Designing a nanobody against a Pontixanthobacter pilus chaperone domain

An arginine on a loop near the target's C-terminus stood out in this site, with a nanobody tryptophan against it, an aspartate paired with its charge and hydrogen bonds to the nanobody's backbone. Beside that loop lay a stretch of strands where a leucine and a glycine pair were flanked by charged side chains. The target was the pili assembly chaperone N-terminal domain-containing protein of Pontixanthobacter aquaemixtae, possibly just one domain of it. All structures and binding effects here were computed, and none was measured.

Target sequence: MALAAAPAVAVGLSPLEKGGLTDSASKAFYLTVINPYNDVREFKLYVERSDGSQVEIRPQRLRIAGQKQRRVLVILNDLAPGEAKTVRVCASLAKQQGIINARVCSDLSARRVDRRAVEPGDGN

Starting nanobody (VHH): QVQLQESGGGLVQPGGSLRLSCAASGSISSINFMGWYRQPPGKQREWVATIFSDGGTDYADSVKGRFAISRDNAKNTVYLQMNDLKPEDTAVYYCNALKGNRESWGQGTQVTVSS

Co-folded model of the target and the binder:
């Protein structure tokens, strides 16, 4: 019986950590999803932490040719003035094989700042 | 949680310079954001400058071109070089760090710009 070695990870994801500032209610990041297999595979992205309604991922599912990569857009929304938020976005194969839940995650941090000083009683 | 200690504040004349230091209790290479805020007398705390884990920097409009934020990962220290200081730069300056969703603040250091 021939045993084929699986890749050390089921998916690549880069960067594993990224921070950014915004002067509006939204901050966008790019993540790169990497297919470590030799054939076309489909991958999914999801927000691991609790409520993902404030995070958009475009696309959430994608097919990638063997040994190639594609970028996805992740948008953190609804940032209040001064708010800092970190979300964890994970990637895995769209169809899991076996009992091991192989995934790779990236921590994305955004802070909304006011580039101009705000007078007392500020809003956004 | 990272502990932060500011130093380097003082009294300086307009046009002068100061360098603030922020020593962290642990490695800063993995901290998402480190930066400086200030609270002028009788006003709300305002953002001044940020340095990211990848070395990128950003500044409030009022200090751009006069202030420079930098970091020394070997010393676990962030600096704020303040040049061409003006009376409106008078404030308590606070160091800030964000790691994950945990935010840390120093105790503050007073900067007074007065003739």
């Amino acid at each position: 019986m021939a045993l084929a070695a699986a890749p050390a990870v089921a998916v690549g994801l880069s960067p594993l950590e990224k921070g950014g500032l915004t002067d509006s209610a939204s901050k966008a990041f790019y993540l790169t999803v990497i297919n470590p297999y030799n054939d076309v595979r489909e991958f999914k992205l999801y927000v691991e932490r609790s409520d993902g309604s404030q995070v958009e991922i475009r696309p959430q599912r994608l097919r990638i040719a063997g040994q190639k990569q594609r970028r996805v857009l992740v948008i953190l929304n609804d940032l209040a003035p001064g708010e800092a938020k970190t979300v964890r976005v994970c990637a895995s194969l769209a169809k899991q094989q076996g009992i091991i839940n192989a995934r790779v995650c990236s921590d994305l941090s955004a802070r909304r700042v006011d580039r101009r000083a705000v007078e007392p009683g500020d809003g956004n | 949680q990272v502990q932060l200690q500011e130093s380097g504040g003082g009294l300086v004349q307009p046009g002068g310079s100061l360098r603030l230091s922020c020593a962290a209790s642990g490695s800063i290479s993995s901290i998402n954001f480190m930066g400086w805020y200030r609270q002028p007398p009788g006003k709300q705390r305002e953002w001044v400058a940020t340095i990211f884990s990848d070395g990128g920097t950003d500044y409030a409009d009022s200090v751009k071109g006069r202030f420079a934020i930098s970091r020394d990962n070997a010393k676990n220290t962030v600096y704020l070089q303040m040049n061409d200081l003006k009376p409106e730069d008078t404030a308590v300056y606070y160091c800030n760090a964000l790691k994950g969703n945990r935010e840390s603040w120093g105790q503050g250091t007073q900067v007074t710009v007065s003739s």

Positions are numbered sequentially along each chain, without an antibody numbering scheme. That arginine was the target's R115. Each variant was made from, and compared with, the best design up to that point, called the parent sequence. All mutations were in the nanobody.

The first variant changed F to G at position 33, in CDR1, where the ring had rested on the target's G19, L21, S109, A110 and R111. This was predicted to be severely damaging. G33 held no lasting contact, and the nanobody docked differently. Glycine and alanine leave a strand surface exposed for a flat ring to lie on, so removing the ring probably took away an anchor. The parent sequence was kept.

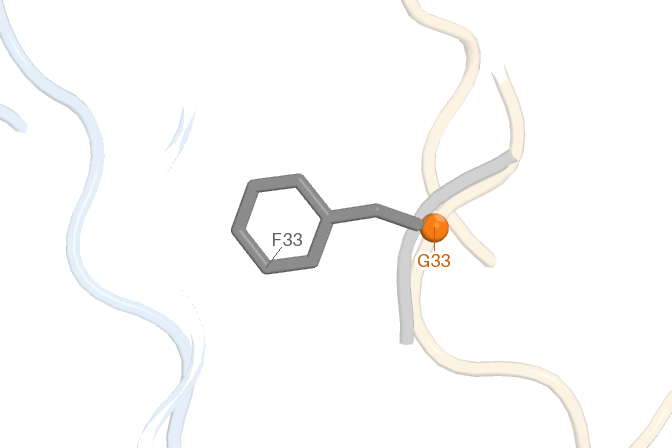
F to G at position 33, with the old binder laid onto the new pose, the old side chain gray and the new residue orange; target residues, blue in these close-ups, are too distant to appear here. The close-ups each come from a single predicted structure, whose polar contacts are dashed; the text follows the consensus of the predictions, so the two can differ.

Next door came N to T at position 32. The asparagine had hydrogen bonded to the target's E17 and S109 and leaned on the latter. The modelled interaction got stronger, and this variant became the parent sequence. T32 kept only the bond to E17, while the nanobody's N101 lost its hold on the target's T86. The contacts do not explain the gain, though a compact, branched threonine may have steadied the loop.

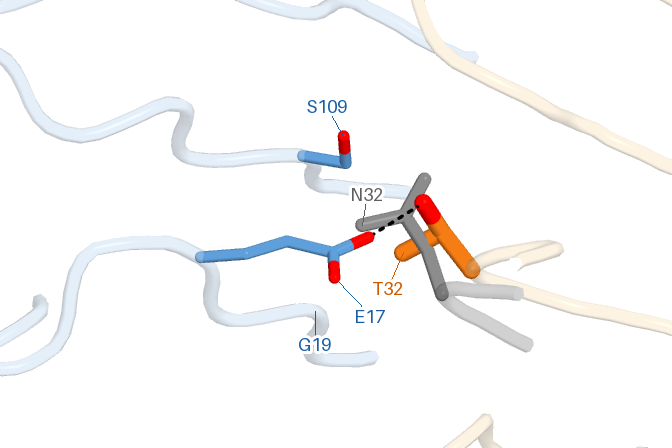
N to T at position 32, with target residues E17, G19 and S109.

The same spot then went from T to R at position 32, replacing the threonine bonded to the target's E17. The mutation was predicted to be damaging and was dropped. R32 formed a salt bridge with E17 and lay against S109. Elsewhere, the nanobody's K43 paired with the target's E119, and its N101 bonded to D51 and the T86 backbone. Ordering and desolvating a long, charged side chain may have cost more than these contacts returned.

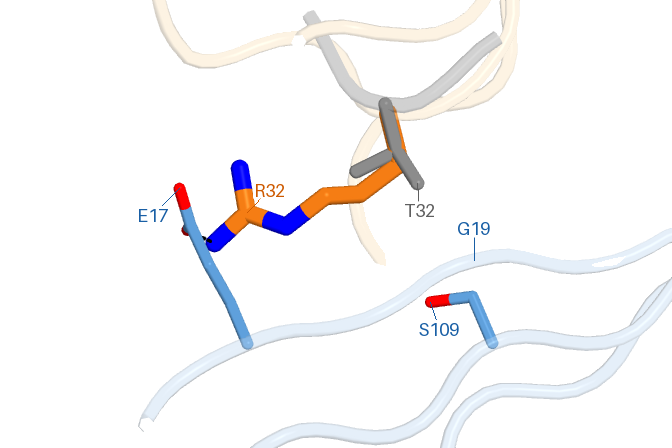
T to R at position 32, with target residues E17, G19 and S109.

One variant combined S to R at position 30, in CDR1, with T to P at position 50, in CDR2. The serine had only grazed the target's E17, and the threonine had sat against L21. The modelled interaction got much weaker, and both were discarded. No reliable binding arrangement emerged. Proline lacks a backbone NH and could have disturbed the strand leading into CDR2, but its effect cannot be separated from the arginine's.

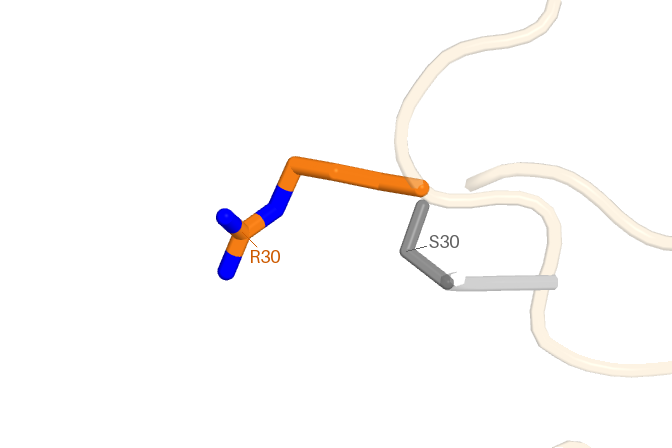
S to R at position 30, laid onto the parent's pose, with no target residue near enough to draw.

At the base of CDR3, N to F at position 96 replaced an asparagine that hydrogen bonded to the target's R111. The prediction was heavily damaging, so the asparagine stayed. The variant could not be placed on the target with any certainty. A phenyl ring cannot take over that hydrogen bond, and it may also have crowded R111, which already met the nanobody's F33, Y37 and E103.

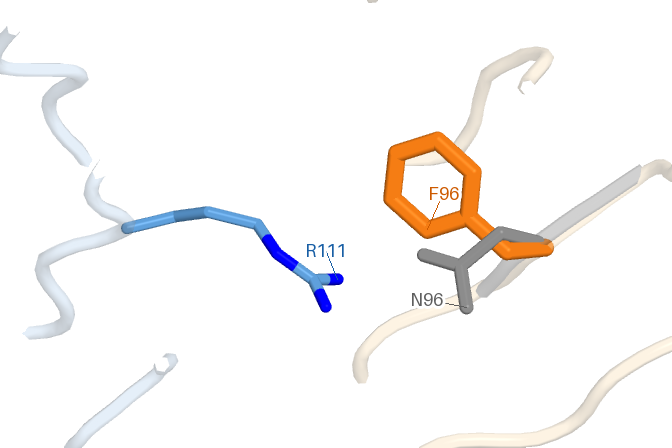
N to F at position 96, laid onto the parent's pose, with target residue R111.

In CDR2, D to S at position 58 came together with Y to R at position 59. The aspartate had touched the target's L21 and formed a salt bridge with R115, and the tyrosine had bonded to R115 through its backbone. The modelled interaction got weaker, and the pair was set aside. S58 offered R115 a neutral hydrogen bond, R59 kept the backbone bond, and the nanobody's T32 picked up contact with S109. Either losing a negative charge or adding a positive one near R115 could have been responsible.

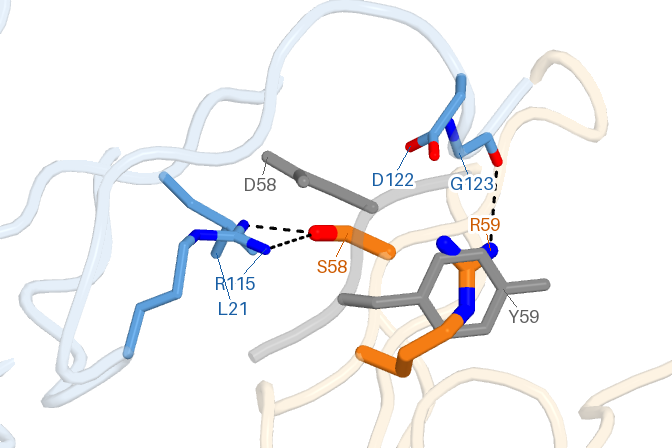
D to S at position 58 and Y to R at position 59, with target residues L21, R115, D122 and G123.

Back in CDR1, S to H at position 30 altered the serine that just brushed the target's E17. It was predicted to be tolerated, with no real change, and the parent sequence stood. The histidine hardly reached E17 either, suggesting that this position lay at the fringe of the interface.

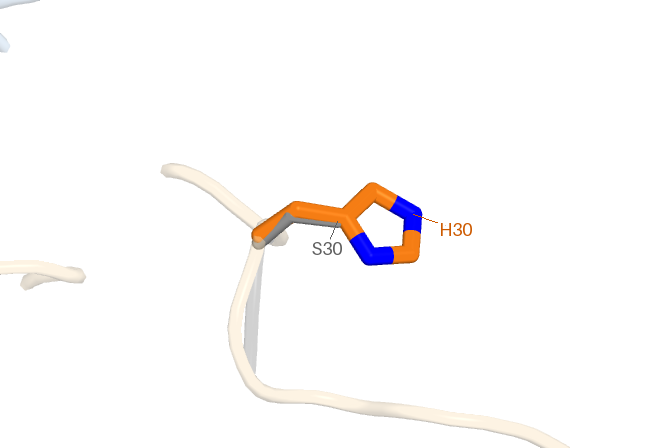
S to H at position 30, with no target residue near enough to draw.

With D to W at position 58, an indole replaced the aspartate that contacted the target's L21 and paired with R115. The modelled interaction became far weaker, and the aspartate was retained. W58 lay against both residues, but the salt bridge was gone. So were the backbone bond from the nanobody's Y59 to R115 and the contact of its E46 with A117. The bulky ring probably displaced the target's loop as well as removing the countercharge.

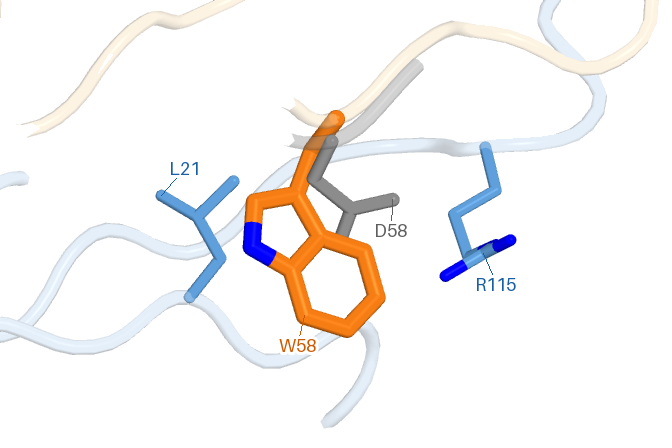
D to W at position 58, with target residues L21 and R115.

Another CDR2 mutation, F to V at position 52, concerned a ring spread over the target's G19, G20 and L21. The modelled interaction was essentially unchanged, and the valine was not adopted. V52 reached only G19, and the nanobody's W47 lost touch with L21. Apparently full coverage of this patch from position 52 was dispensable, although the contacts do not show what made up for the loss.

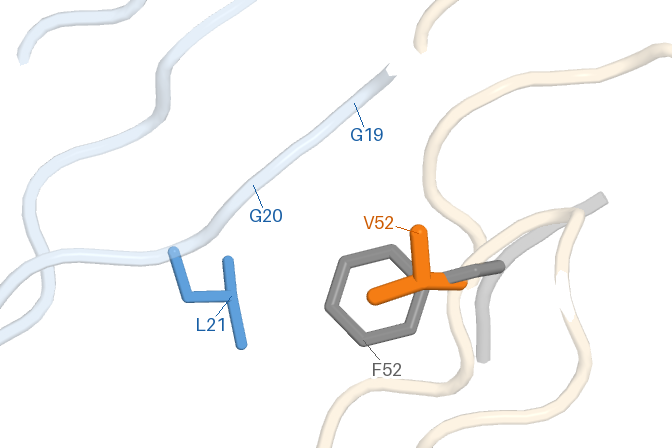
F to V at position 52, with target residues G19, G20 and L21.

Then F to W at position 33 was paired with T to N at position 50. In the parent sequence, the phenylalanine covered the target's G19, G20, L21, S109, A110 and R111, and the threonine touched L21. The combination was predicted to be advantageous, and both mutations were carried forward. W33 kept G19, S109, A110 and R111, gave up G20 and L21, and reached A84, while N50 stayed against L21. The nanobody's T32 settled against E17, and its G100 lost a backbone bond to T86. The broader ring may have suited the flat surface, but neither mutation was tested alone.

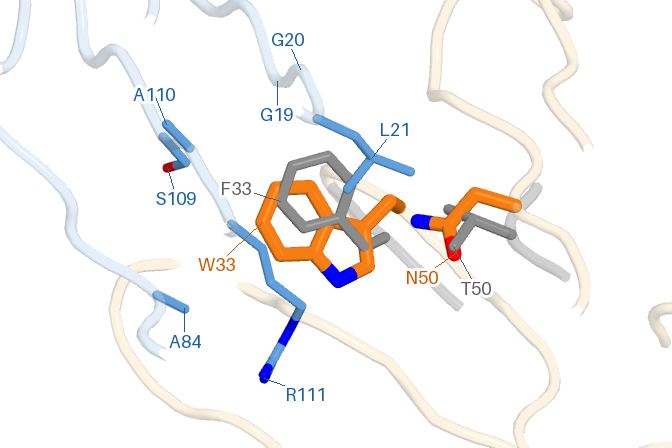
F to W at position 33 and T to N at position 50, with target residues G19, G20, L21, A84, S109, A110 and R111.

Two CDR2 aromatics changed at once, F to W at position 52 and Y to W at position 59. The first had covered the target's G19 through L21, and the second had made the backbone bond to R115. The result was predicted to be very damaging, and neither was kept. No dependable complex was found. An indole at 52 may have competed for room with the nanobody's W33, though position 59 could also have been the cause.

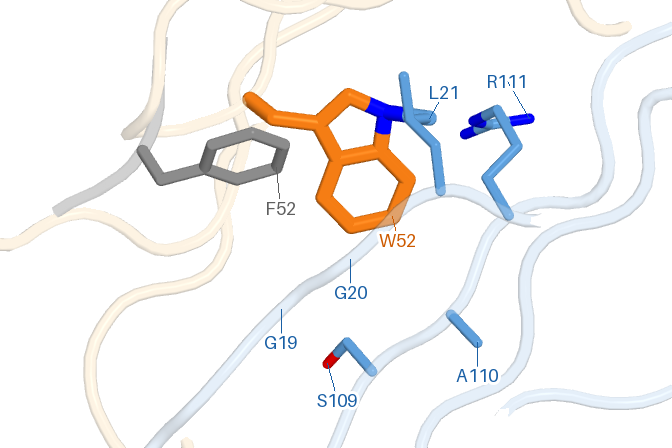
F to W at position 52, with target residues G19, G20, L21, S109, A110 and R111.

The next pair was W to F at position 33 and, in CDR3, E to F at position 103. The tryptophan had spanned the target's G19, A84 and S109 through R111, and the glutamate had formed a salt bridge with R111. The modelled interaction weakened sharply, leaving the parent sequence in place. The variant had no trustworthy docking position. Since phenylalanine at 33 had been workable earlier, albeit alongside T50, the lost charge pair was the likelier culprit.

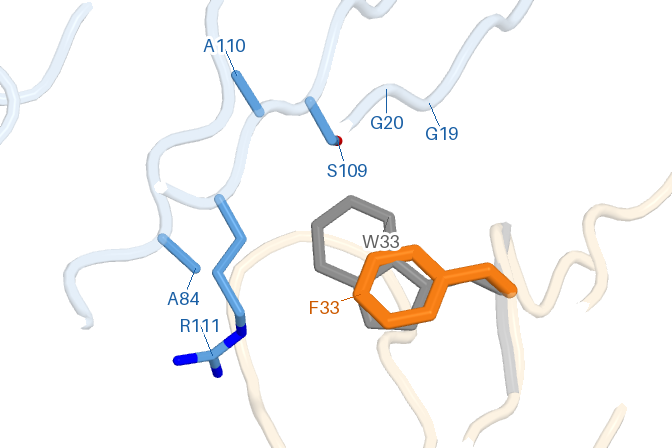
W to F at position 33, laid onto the parent's pose, with target residues G19, G20, A84, S109, A110 and R111.

Another variant joined T to N at position 32 with Y to R at position 59. The threonine had bonded to and rested on the target's E17, and the tyrosine's backbone had bonded to R115. Together they were predicted to be strongly damaging and were rejected. N32 bonded to S109 instead of E17, and R59 preserved the backbone bond. The nanobody's G100 regained its bond to T86, and its K64 no longer sat near R115, yet neither change offset the loss. Undoing the earlier gain at 32 probably contributed, and an arginine near the target's positive loop may have added to it.

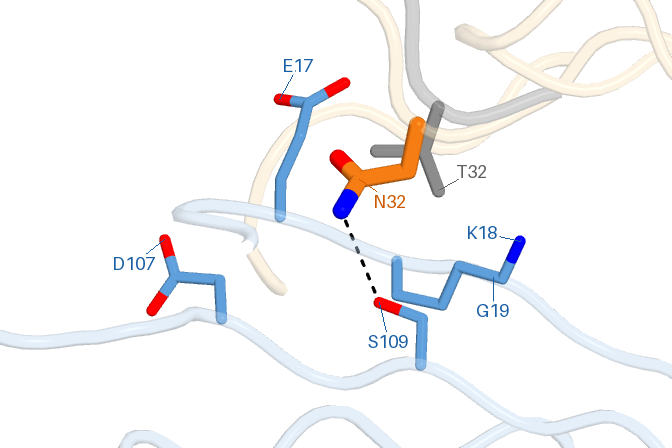
T to N at position 32, with target residues E17, K18, G19, D107 and S109.

On its own, N to L at position 50 swapped the asparagine resting against the target's L21 for a hydrophobic side chain. The modelled interaction got far weaker, so N50 remained. No convincing bound arrangement was obtained. Leucine against leucine looks natural, but both threonine and asparagine had fitted here, suggesting a spot that suited a small polar residue.

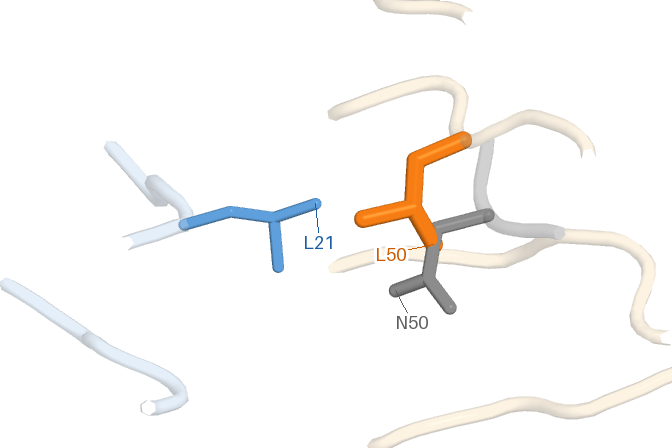
N to L at position 50, with target residue L21.

In CDR3, N to F at position 101 replaced an asparagine whose only contact was the target's T86. This was predicted to be advantageous and gave a new parent sequence. F101 lay across R49, T86, V87 and R88, and the nanobody's G100 recovered its backbone bond to T86. Arginines offer aliphatic stems and flat, charged tips that pack well with aromatic rings, which probably explains the gain.

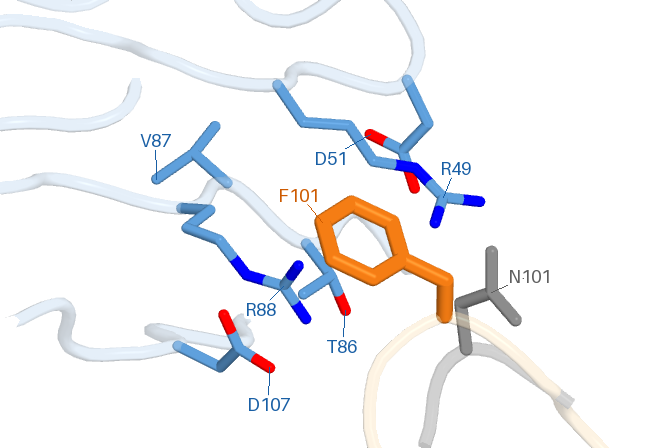
N to F at position 101, with target residues R49, D51, T86, V87, R88 and D107.

That ring, resting on the target's R49 and T86 through R88, was then changed from F to H at position 101. The modelled interaction weakened, and phenylalanine was kept. H101 hydrogen bonded to R49 and touched R49 and T86, but it missed V87 and R88, and the bond from the nanobody's G100 disappeared. As with asparagine, a smaller, more polar side chain seemed to cover too little of this patch.

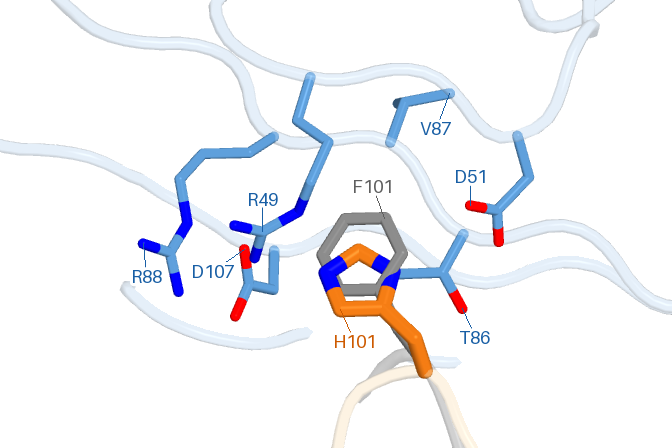
F to H at position 101, with target residues R49, D51, T86, V87, R88 and D107.

A further variant carried T to R at position 32 and N to T at position 50, where the old residues had engaged the target's E17 and L21 respectively. The pair was predicted to be damaging and was not retained. R32 formed a salt bridge with E17, bonded to S109 and also touched K18 and G19, while T50 still met L21. Extra contacts from an arginine at 32 again brought no net benefit, although the reversion at 50 may have shared the blame.

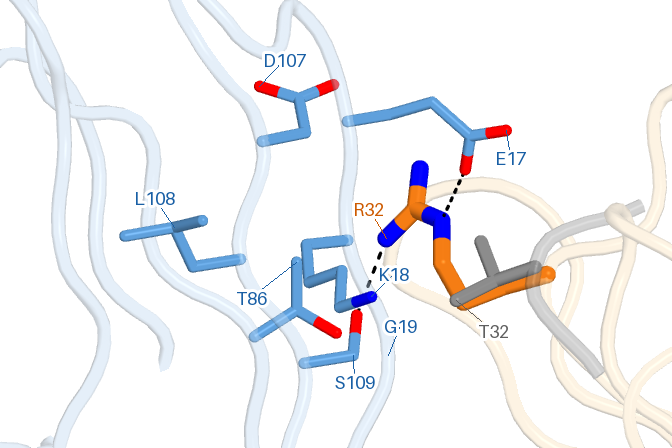
T to R at position 32, with target residues E17, K18, G19, T86, D107, L108 and S109.

The mutation W to R at position 33 replaced the indole lying over the target's G19, A84, S109, A110 and R111. A large drop in the modelled interaction followed, and the tryptophan stayed. The variant found no credible position on the target. Arginine probably failed to reproduce the ring's broad packing, and it would have brought a positive charge close to the target's R111.

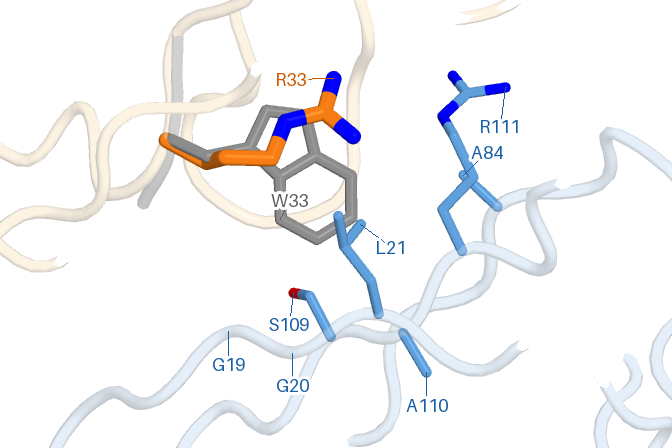
W to R at position 33, laid onto the parent's pose, with target residues G19, G20, L21, A84, S109, A110 and R111.

The best design overall carried T32, W33, N50 and F101. Its modelled interaction was much stronger than the starting nanobody's, and its interface was predicted with confidence.

Final nanobody: QVQLQESGGGLVQPGGSLRLSCAASGSISSITWMGWYRQPPGKQREWVANIFSDGGTDYADSVKGRFAISRDNAKNTVYLQMNDLKPEDTAVYYCNALKGFRESWGQGTQVTVSS

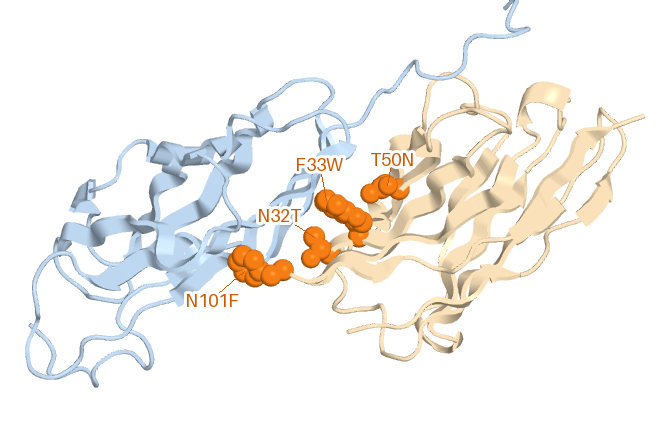
The whole final complex, with the target pale blue, the nanobody pale orange and the side chains that differ from the start as orange spheres.

For this target, the predictions favored aromatic rings at two nanobody positions: 33, over the target's G19 and S109 through R111, and 101, across R49 and T86 through R88. They favored threonine at 32 beside E17 and a small polar residue at 50 against L21. The target's arginines appeared to want acidic or polar partners, with the nanobody's D58 facing R115 and its N96 and E103 facing R111, though E103 was never changed alone. The nanobody's Y37, W47, D54 and D61 also contacted the target but went untested. Position 30 accepted histidine and position 52 accepted valine, neither with a predicted gain.

The predictions argued against glycine or arginine at 33, arginine at 32, leucine at 50, histidine at 101, and bulky rings in place of D58 or N96. Proline at 50, tryptophan at 52 and replacements of Y59 appeared only in unfavorable pairs, so they remained suspects. Added contacts alone were a poor guide, and the predictions favored covering the target's flat patches while preserving the polar partners of R111 and R115.